# Side-chain replacements in a minibinder against a CheX-like protein

The target was the chemotaxis phosphatase CheX-like domain-containing protein from *Granulosicoccus*.

Target sequence: MNYQAPEARALSDMLSMIIGGEAKAKVAPALEGDSPDFVAIYINRDDEVVATCCSKLHTAASLGSALSMIPAGGVKSMEEENQISKMALDNFYEVMNIFSSLLMNDKTEHLRLSEVVRDAGKRLKVDNSEEVIFTLELGNYGAGELVFNFT

Starting binder: SPRAKRLSELIEKYEGLKIVLAKLERVYEKMKESGADDFQIETAKEHVEGKKEEIKKTAEEIEAV

The two are predicted to dock like this:
């Protein structure tokens, strides 16, 4: 069975719980701007990469901050330094861990989150994978994106 | 002092983990209410239990300072 991106409604509901308010994900036809460089890597039982989820600094910092209720001002500070804090990164890892349950169903092979790295080259290549792009509305944190790639 | 700085960092971590746990518990409860499949529910429960263990370990580190 091939893996699939989360349905937009399921992803929106999960993001709303993480944000603690209304959040929304919409499928988009293309990603604008620079390549997302935060890459969550999902592996199967044979340690083969089967999916990746990519985001830009703003999205990773926002989701990581929201999980422990760090306000949007903290995200702005991280952006000014072009660095995610250790706490926000650990929280973002937990968000990506939550997303693993959205990538699986009773018909897919089990997968697990292997790591989150800041390296755009770790994204599964488009010409050998399916790709689904979401644009996000994250309440007080503003706009964001997630890019899912699957083998 | 190095000891006071370490204690302050551990307390901040502990408080942050408690907030994360509360949100993970809400995710777990929402999945049960919405009729998610058993695998998704069990995965969410495992994340809750893992976070509880992190909190316990952090509390032990605070006591050891």
């Amino acid at each position: 069975m091939n893996y699939q991106a989360p349905e937009a409604r399921a992803l929106s509901d999960m993001l709303s719980m993480i944000i603690g308010g209304e959040a929304k994900a919409k499928v988009a036809p293309a990603l604008e701007g620079d390549s997302p460089d935060f890459v969550a890597i999902y592996i199967n039982r044979d340690d083969e990469v089967v999916a990746t989820c990519c985001s830009k600094l703003h999205t990773a910092a926002s989701l990581g901050s929201a999980l422990s209720m760090i306000p949007a001002g903290g995200v702005k500070s991280m952006e000014e330094e072009n660095q995610i804090s250790k706490m926000a990164l650990d929280n973002f890892y937990e968000v990506m861990n939550i997303f693993s349950s959205l990538l699986m169903n009773d018909k897919t092979e089990h997968l697990r989150l292997s790591e989150v790295v800041r390296d755009a080259g770790k994204r599964l290549k488009v010409d050998n994978s399916e790709e689904v792009i979401f644009t996000l509305e994250l309440g007080n944190y503003g706009a964001g994106e997630l890019v899912f790639n699957f083998t | 002092s190095p000891r006071a700085k370490r204690l302050s960092e551990l307390i901040e971590k502990y408080e942050g983990l408690k907030i994360v746990l509360a949100k993970l518990e809400r995710v777990y409860e929402k999945m049960k209410e919405s009729g998610a499949d058993d695998f998704q529910i069990e995965t969410a429960k495992e994340h809750v239990e893992g976070k509880k263990e992190e909190i316990k370990k952090t509390a032990e580190e605070i006591e050891a300072v």

All structures and binding outcomes here are computed predictions, not experimental measurements.

## Trial 1: K30F

K30F was predicted to be advantageous and became the baseline. Lys30, on the binder's first helix, had rested against the target's Met17. Phenylalanine kept that contact and also reached the target's Asp13. An aromatic ring probably makes a better partner for methionine than a flexible, charged lysine does.

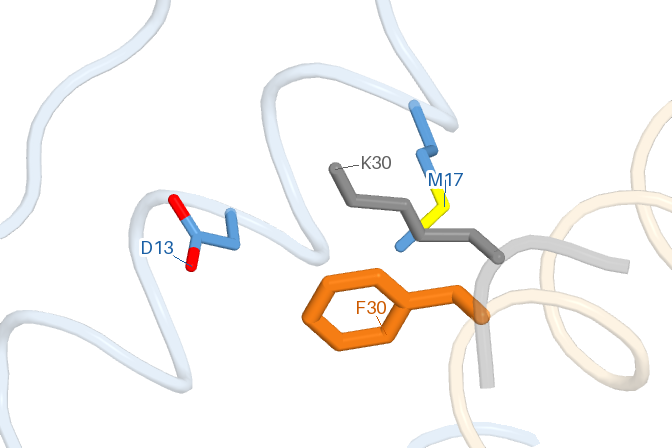
K30F beside the target's Asp13 and Met17, with the old side chain in gray, the new one in orange and target residues in blue. The close-ups each come from a single predicted structure, whose polar contacts are dashed; the description keeps to bonds found in a majority of the models.

## Trial 2: Q40F

The prediction for Q40F was damaging. Gln40, on the binder's second helix, had lain against the target's Ser101 and Met104 and hydrogen-bonded to their backbone. With phenylalanine, the complex could not be modelled reliably. The ring cannot make those bonds and may have been too bulky.

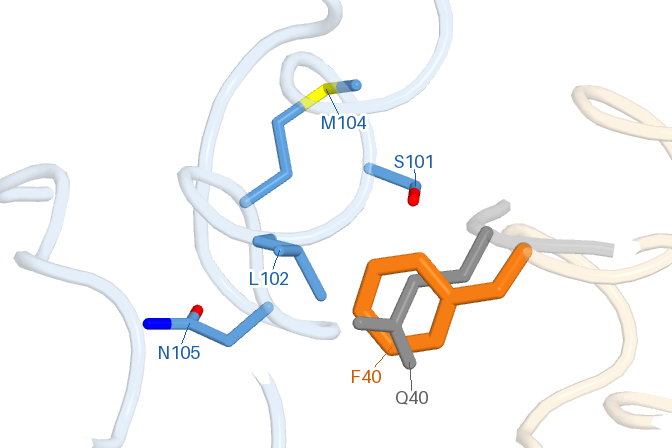
Q40F with the target's Ser101, Leu102, Met104 and Asn105.

## Trial 3: Q40I

Q40I was predicted to be advantageous and was carried forward. Isoleucine gave up glutamine's hydrogen bonds but still touched the target's Ser101 and Met104, suggesting that a compact nonpolar fit could outweigh them. Elsewhere, binder Phe39 gained contact with Met104, while binder Phe30 and Asp37 lost the target's Asp13 and Asn105, respectively.

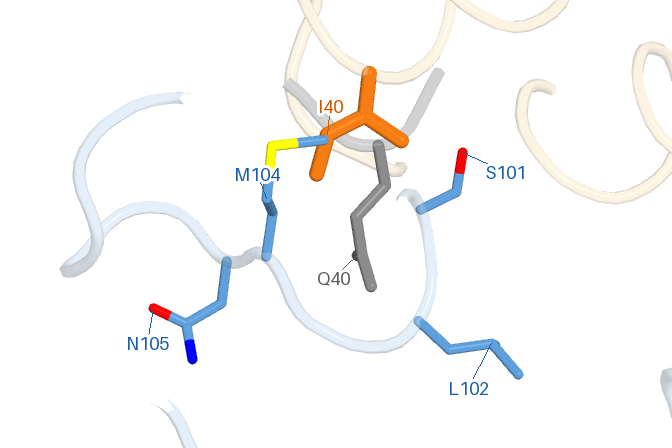
Q40I with the target's Ser101, Leu102, Met104 and Asn105.

## Trial 4: I40A

I40A came out as damaging in the prediction. Alanine still touched the target's Ser101 but no longer reached Met104, a likely cause of the decline. Binder Phe30 regained the target's Asp13, which did not make up the difference.

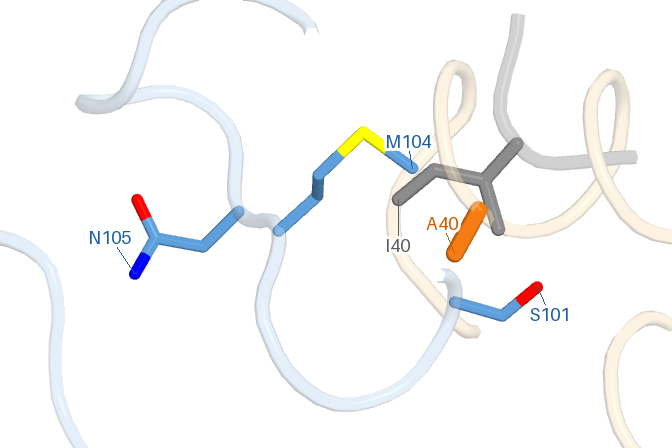
I40A with the target's Ser101, Met104 and Asn105.

## Trial 5: V20Y

V20Y was predicted to be severely damaging. Val20, on the binder's first helix, had nestled against the target's Leu67 and Ser68. The tyrosine variant had no dependable placement on the target, perhaps because a space suited to valine could not take a large ring.

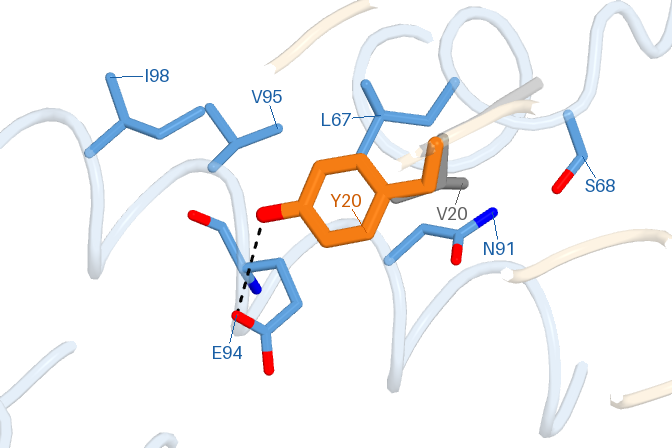
V20Y with the target's Leu67, Ser68, Asn91, Glu94, Val95 and Ile98.

## Trial 6: K23Y

For K23Y, the predicted effect was highly damaging. Lys23, on the binder's first helix, had hydrogen-bonded to the backbone of the target's Ile18 and Ala66 while lying along Ile18 and Leu67. Tyrosine left the binding arrangement uncertain. Its rigid ring presumably could not mimic a slender chain ending in an amino group.

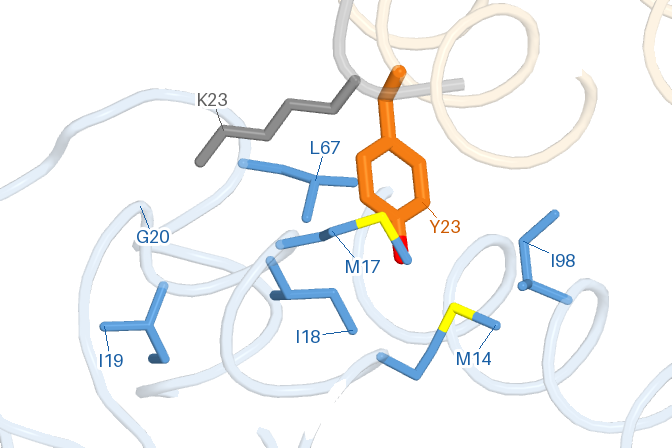
K23Y with the target's Met14, Met17, Ile18, Ile19, Gly20, Leu67 and Ile98.

## Trial 7: K23G

K23G was predicted to be very damaging, and no trustworthy complex emerged. Removing the side chain ruled out both lysine's hydrogen bonds and its contact with the target's Ile18 and Leu67. Glycine can also destabilize a helix, but crowding clearly was not the only way to upset this position.

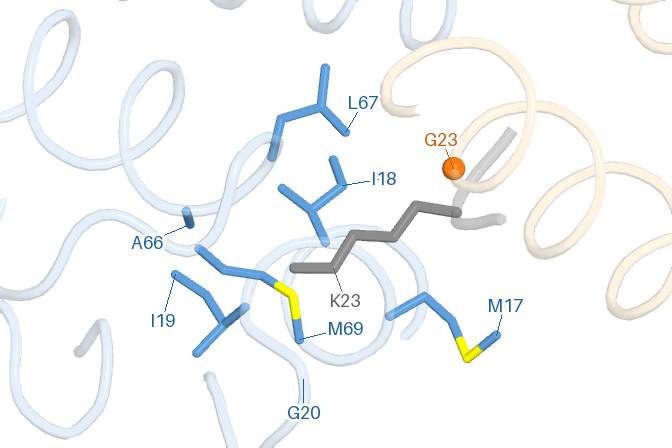
K23G with the target's Met17, Ile18, Ile19, Gly20, Ala66, Leu67 and Met69.

## Trial 8: I40L

I40L had a strongly damaging predicted effect. Isoleucine had sat against the target's Ser101 and Met104, whereas the leucine variant could not be positioned with confidence. The two residues are the same size but branch differently, so shape may matter here, though the contacts do not explain so large a drop.

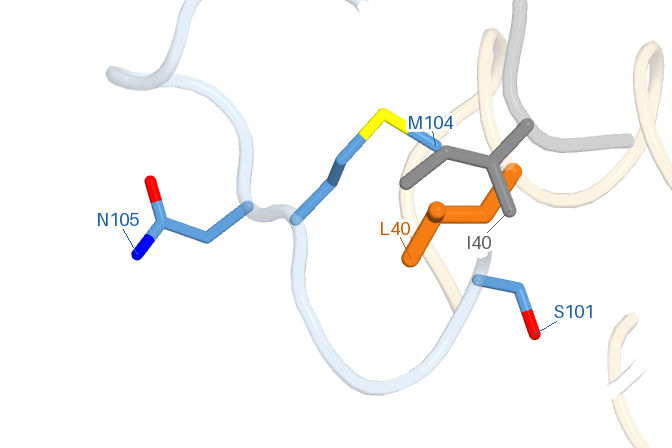
I40L with the target's Ser101, Met104 and Asn105.

## Trial 9: M31F

M31F was predicted to be tolerated, with essentially no change, so the baseline kept methionine. Met31, on the binder's first helix, had touched the target's Ser101, and phenylalanine added Met14 and Leu102. There was evidently room for a ring, but broader contact brought no clear benefit.

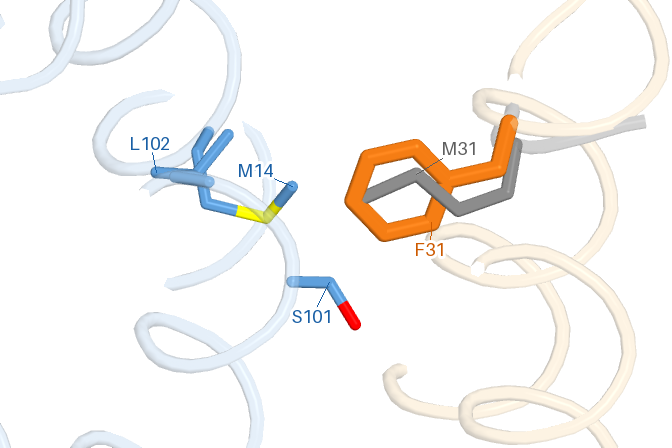
M31F with the target's Met14, Ser101 and Leu102.

## Trial 10: K23I

The prediction marked K23I as severely damaging, with no credible arrangement of the two proteins. Isoleucine is nonpolar, like the target's Ile18 and Leu67, but it lacks lysine's reach and cannot hydrogen-bond to the Ile18 and Ala66 backbone through its side chain. Hydrophobicity alone seemed insufficient.

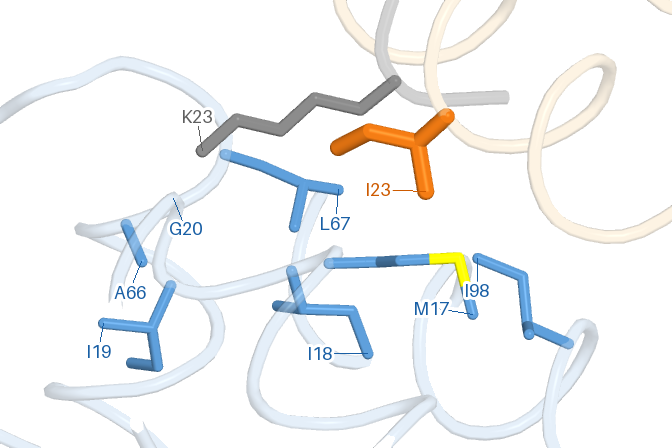
K23I with the target's Met17, Ile18, Ile19, Gly20, Ala66, Leu67 and Ile98.

## Trial 11: I19S

I19S was predicted to be damaging. Ile19, on the binder's first helix, had covered the target's Ser68 and Met69. Serine kept Ser68 and hydrogen-bonded to the Leu67 backbone, but lost Met69. Binder Val20 and Met31 also lost the target's Ser68 and Ser101, respectively, and binder Asp37 came near the similarly charged target Asp106. The new bond apparently could not offset these changes.

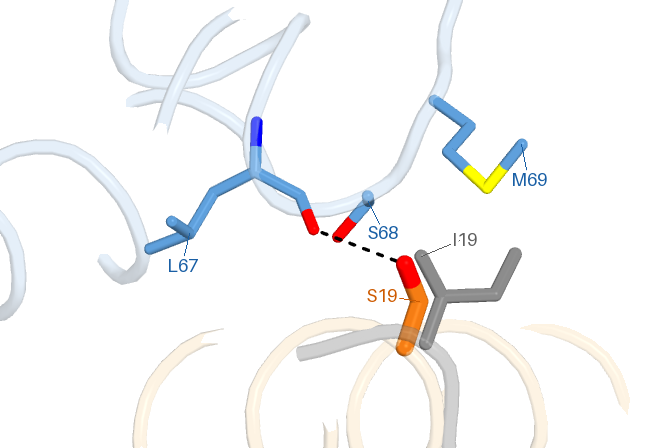
I19S with the target's Leu67, Ser68 and Met69.

## Trial 12: K23M

With K23M, the predicted outcome was damaging. Methionine lay against the target's Met17 and Ile18 but made neither of lysine's backbone hydrogen bonds. Binder Ile19 lost the target's Ser68 and Met69, and binder Val20 traded Ser68 for Glu94. The decline was milder than with tyrosine, glycine or isoleucine, suggesting that a long, flexible chain does part of lysine's job and the amino group does the rest.

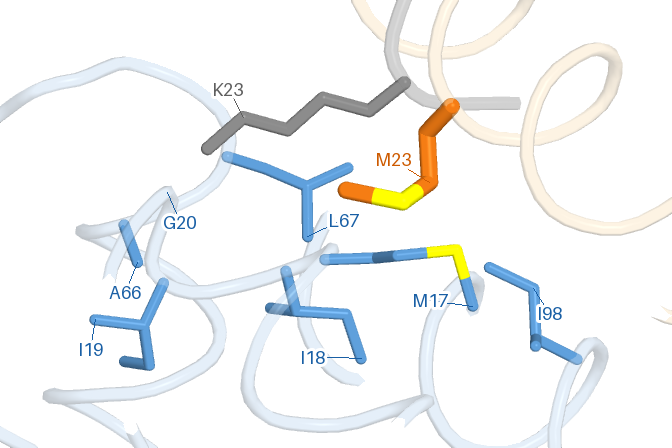
K23M with the target's Met17, Ile18, Ile19, Gly20, Ala66, Leu67 and Ile98.

## Trial 13: L24S

L24S was predicted to be highly damaging. Leu24, on the binder's first helix, had made a hydrophobic contact with the target's Ile98. Serine gave no reliable model of the complex, and was probably too small and polar to cover that surface.

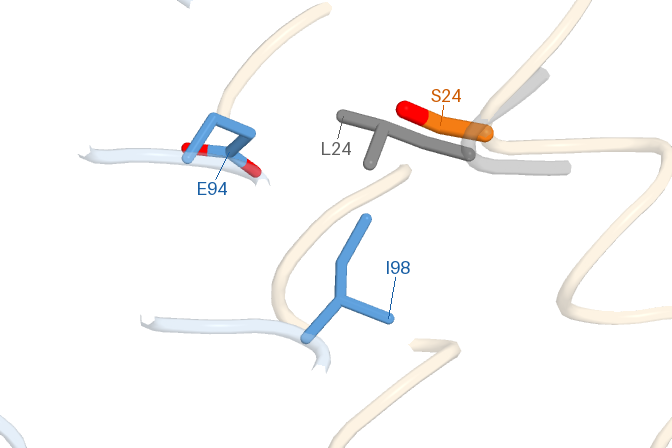
L24S with the target's Glu94 and Ile98.

## Trial 14: L24Y

L24Y registered as damaging in the prediction. Tyrosine kept contact with the target's Ile98 and added hydrogen bonds to Glu94 and Asn97. However, binder Ile19 lost the target's Ser68 and Met69, and binder Val20 exchanged Leu67 for Glu94. The larger ring may have nudged the helix out of its seat.

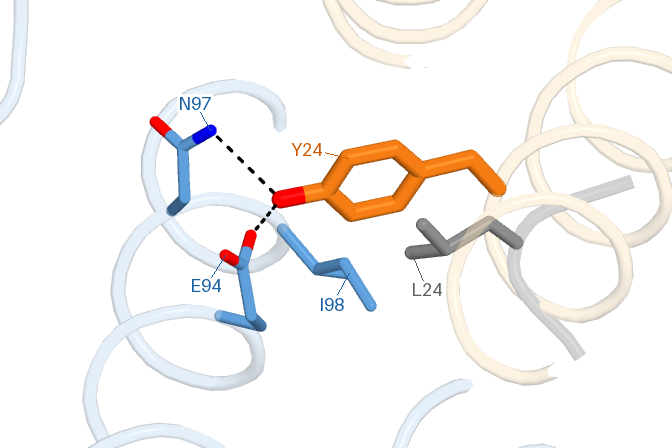
L24Y with the target's Glu94, Asn97 and Ile98.

## Trial 15: I40N

I40N was predicted to be damaging. Asparagine only grazed the target's Ser101 and Met104, and binder Met31 lost Ser101 as well. This short polar side chain seemed to offer neither isoleucine's close fit nor glutamine's reach to the target backbone.

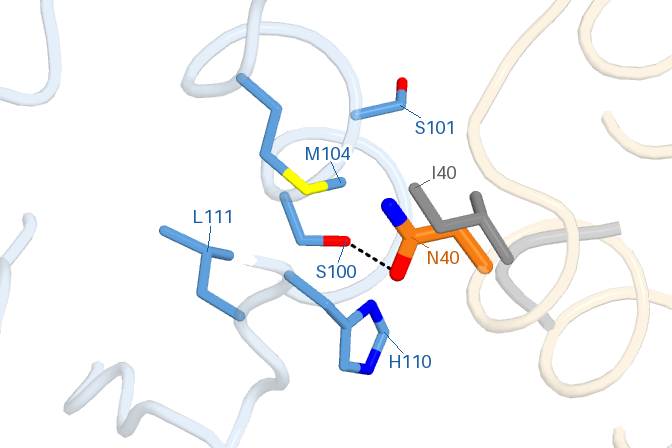
I40N with the target's Ser100, Ser101, Met104, His110 and Leu111, shown with the old binder superimposed on the new pose.

## Trial 16: A44R

A44R was predicted to be strongly advantageous and became the baseline. Ala44, on the binder's second helix, had made no consistent contact with the target. Arginine reached across to lie against the target's Ile98 and hydrogen-bond to Ser101 and Asn97, including the Asn97 backbone. Binder His47 also gained a hydrogen bond to the target's Glu94, while binder Met31 and Ile40 lost Ser101. Arginine's long chain and polar tip likely suited this mix of nonpolar and polar groups.

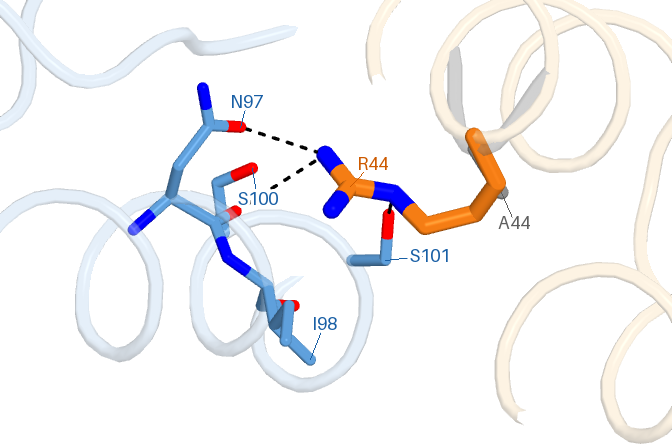
A44R with the target's Asn97, Ile98, Ser100 and Ser101.

## Trial 17: F39D

F39D was predicted to be tolerated, with about the same result as the baseline, and was not carried forward. Phe39, on the binder's second helix, had leaned on the target's Met104 and His110. Aspartate lost Met104 but stayed against His110 and hydrogen-bonded to it, plausibly an even trade.

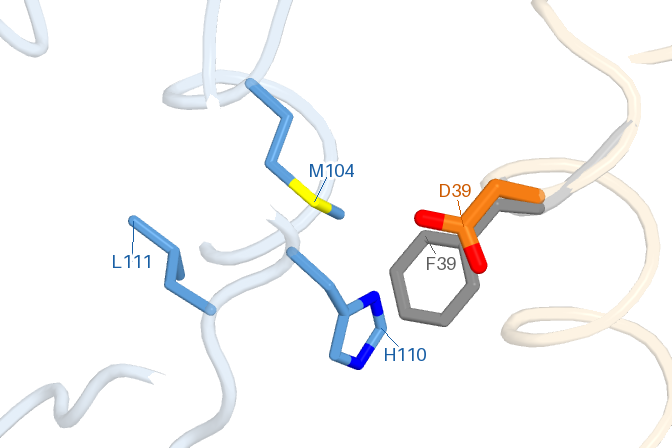
F39D with the target's Met104, His110 and Leu111.

## What the target wants from a binder

The best design carried K30F+Q40I+A44R. Its modelled interface was confident, and it was predicted to be far better than the starting binder.

Final binder: SPRAKRLSELIEKYEGLKIVLAKLERVYEFMKESGADDFIIETRKEHVEGKKEEIKKTAEEIEAV

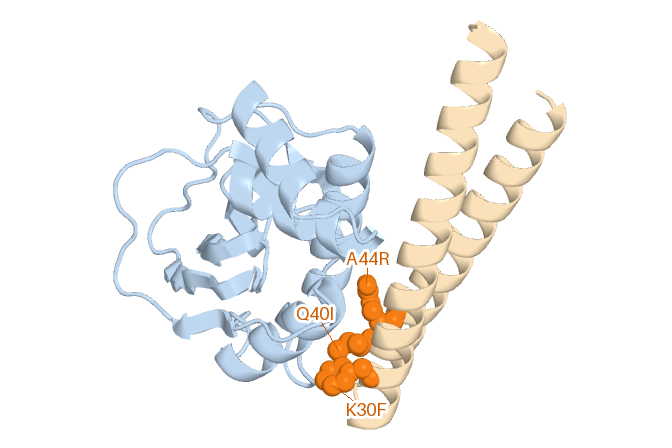
The final complex, with the target in pale blue, the binder in pale orange and side chains that differ from the start as orange spheres.

On the binder's first helix, the predictions favored Lys23, whose tip bonded to the backbone of the target's Ile18 and Ala66. Around it they favored aliphatic side chains: Ile19 against the target's Ser68 and Met69, Val20 against Leu67 and Ser68, and Leu24 against Ile98. An aromatic ring at binder position 30 suited the target's Met17.

On the second helix, they favored Ile40 against the target's Met104, and especially Arg44 spanning the target's Asn97, Ile98 and Ser101. Binder His47 and Lys51 engaged the target's Glu94 through a hydrogen bond and a salt bridge, although neither was varied. Binder positions 31 and 39 were more permissive, accepting phenylalanine and aspartate, respectively.

The predictions argued against replacing Lys23, putting tyrosine at binder positions 20 or 24, shrinking 19 or 24 to serine, or swapping Ile40 even for leucine. New hydrogen bonds helped most clearly where they came from a previously unused position, and did not pay where they disturbed the nonpolar contacts along the first helix.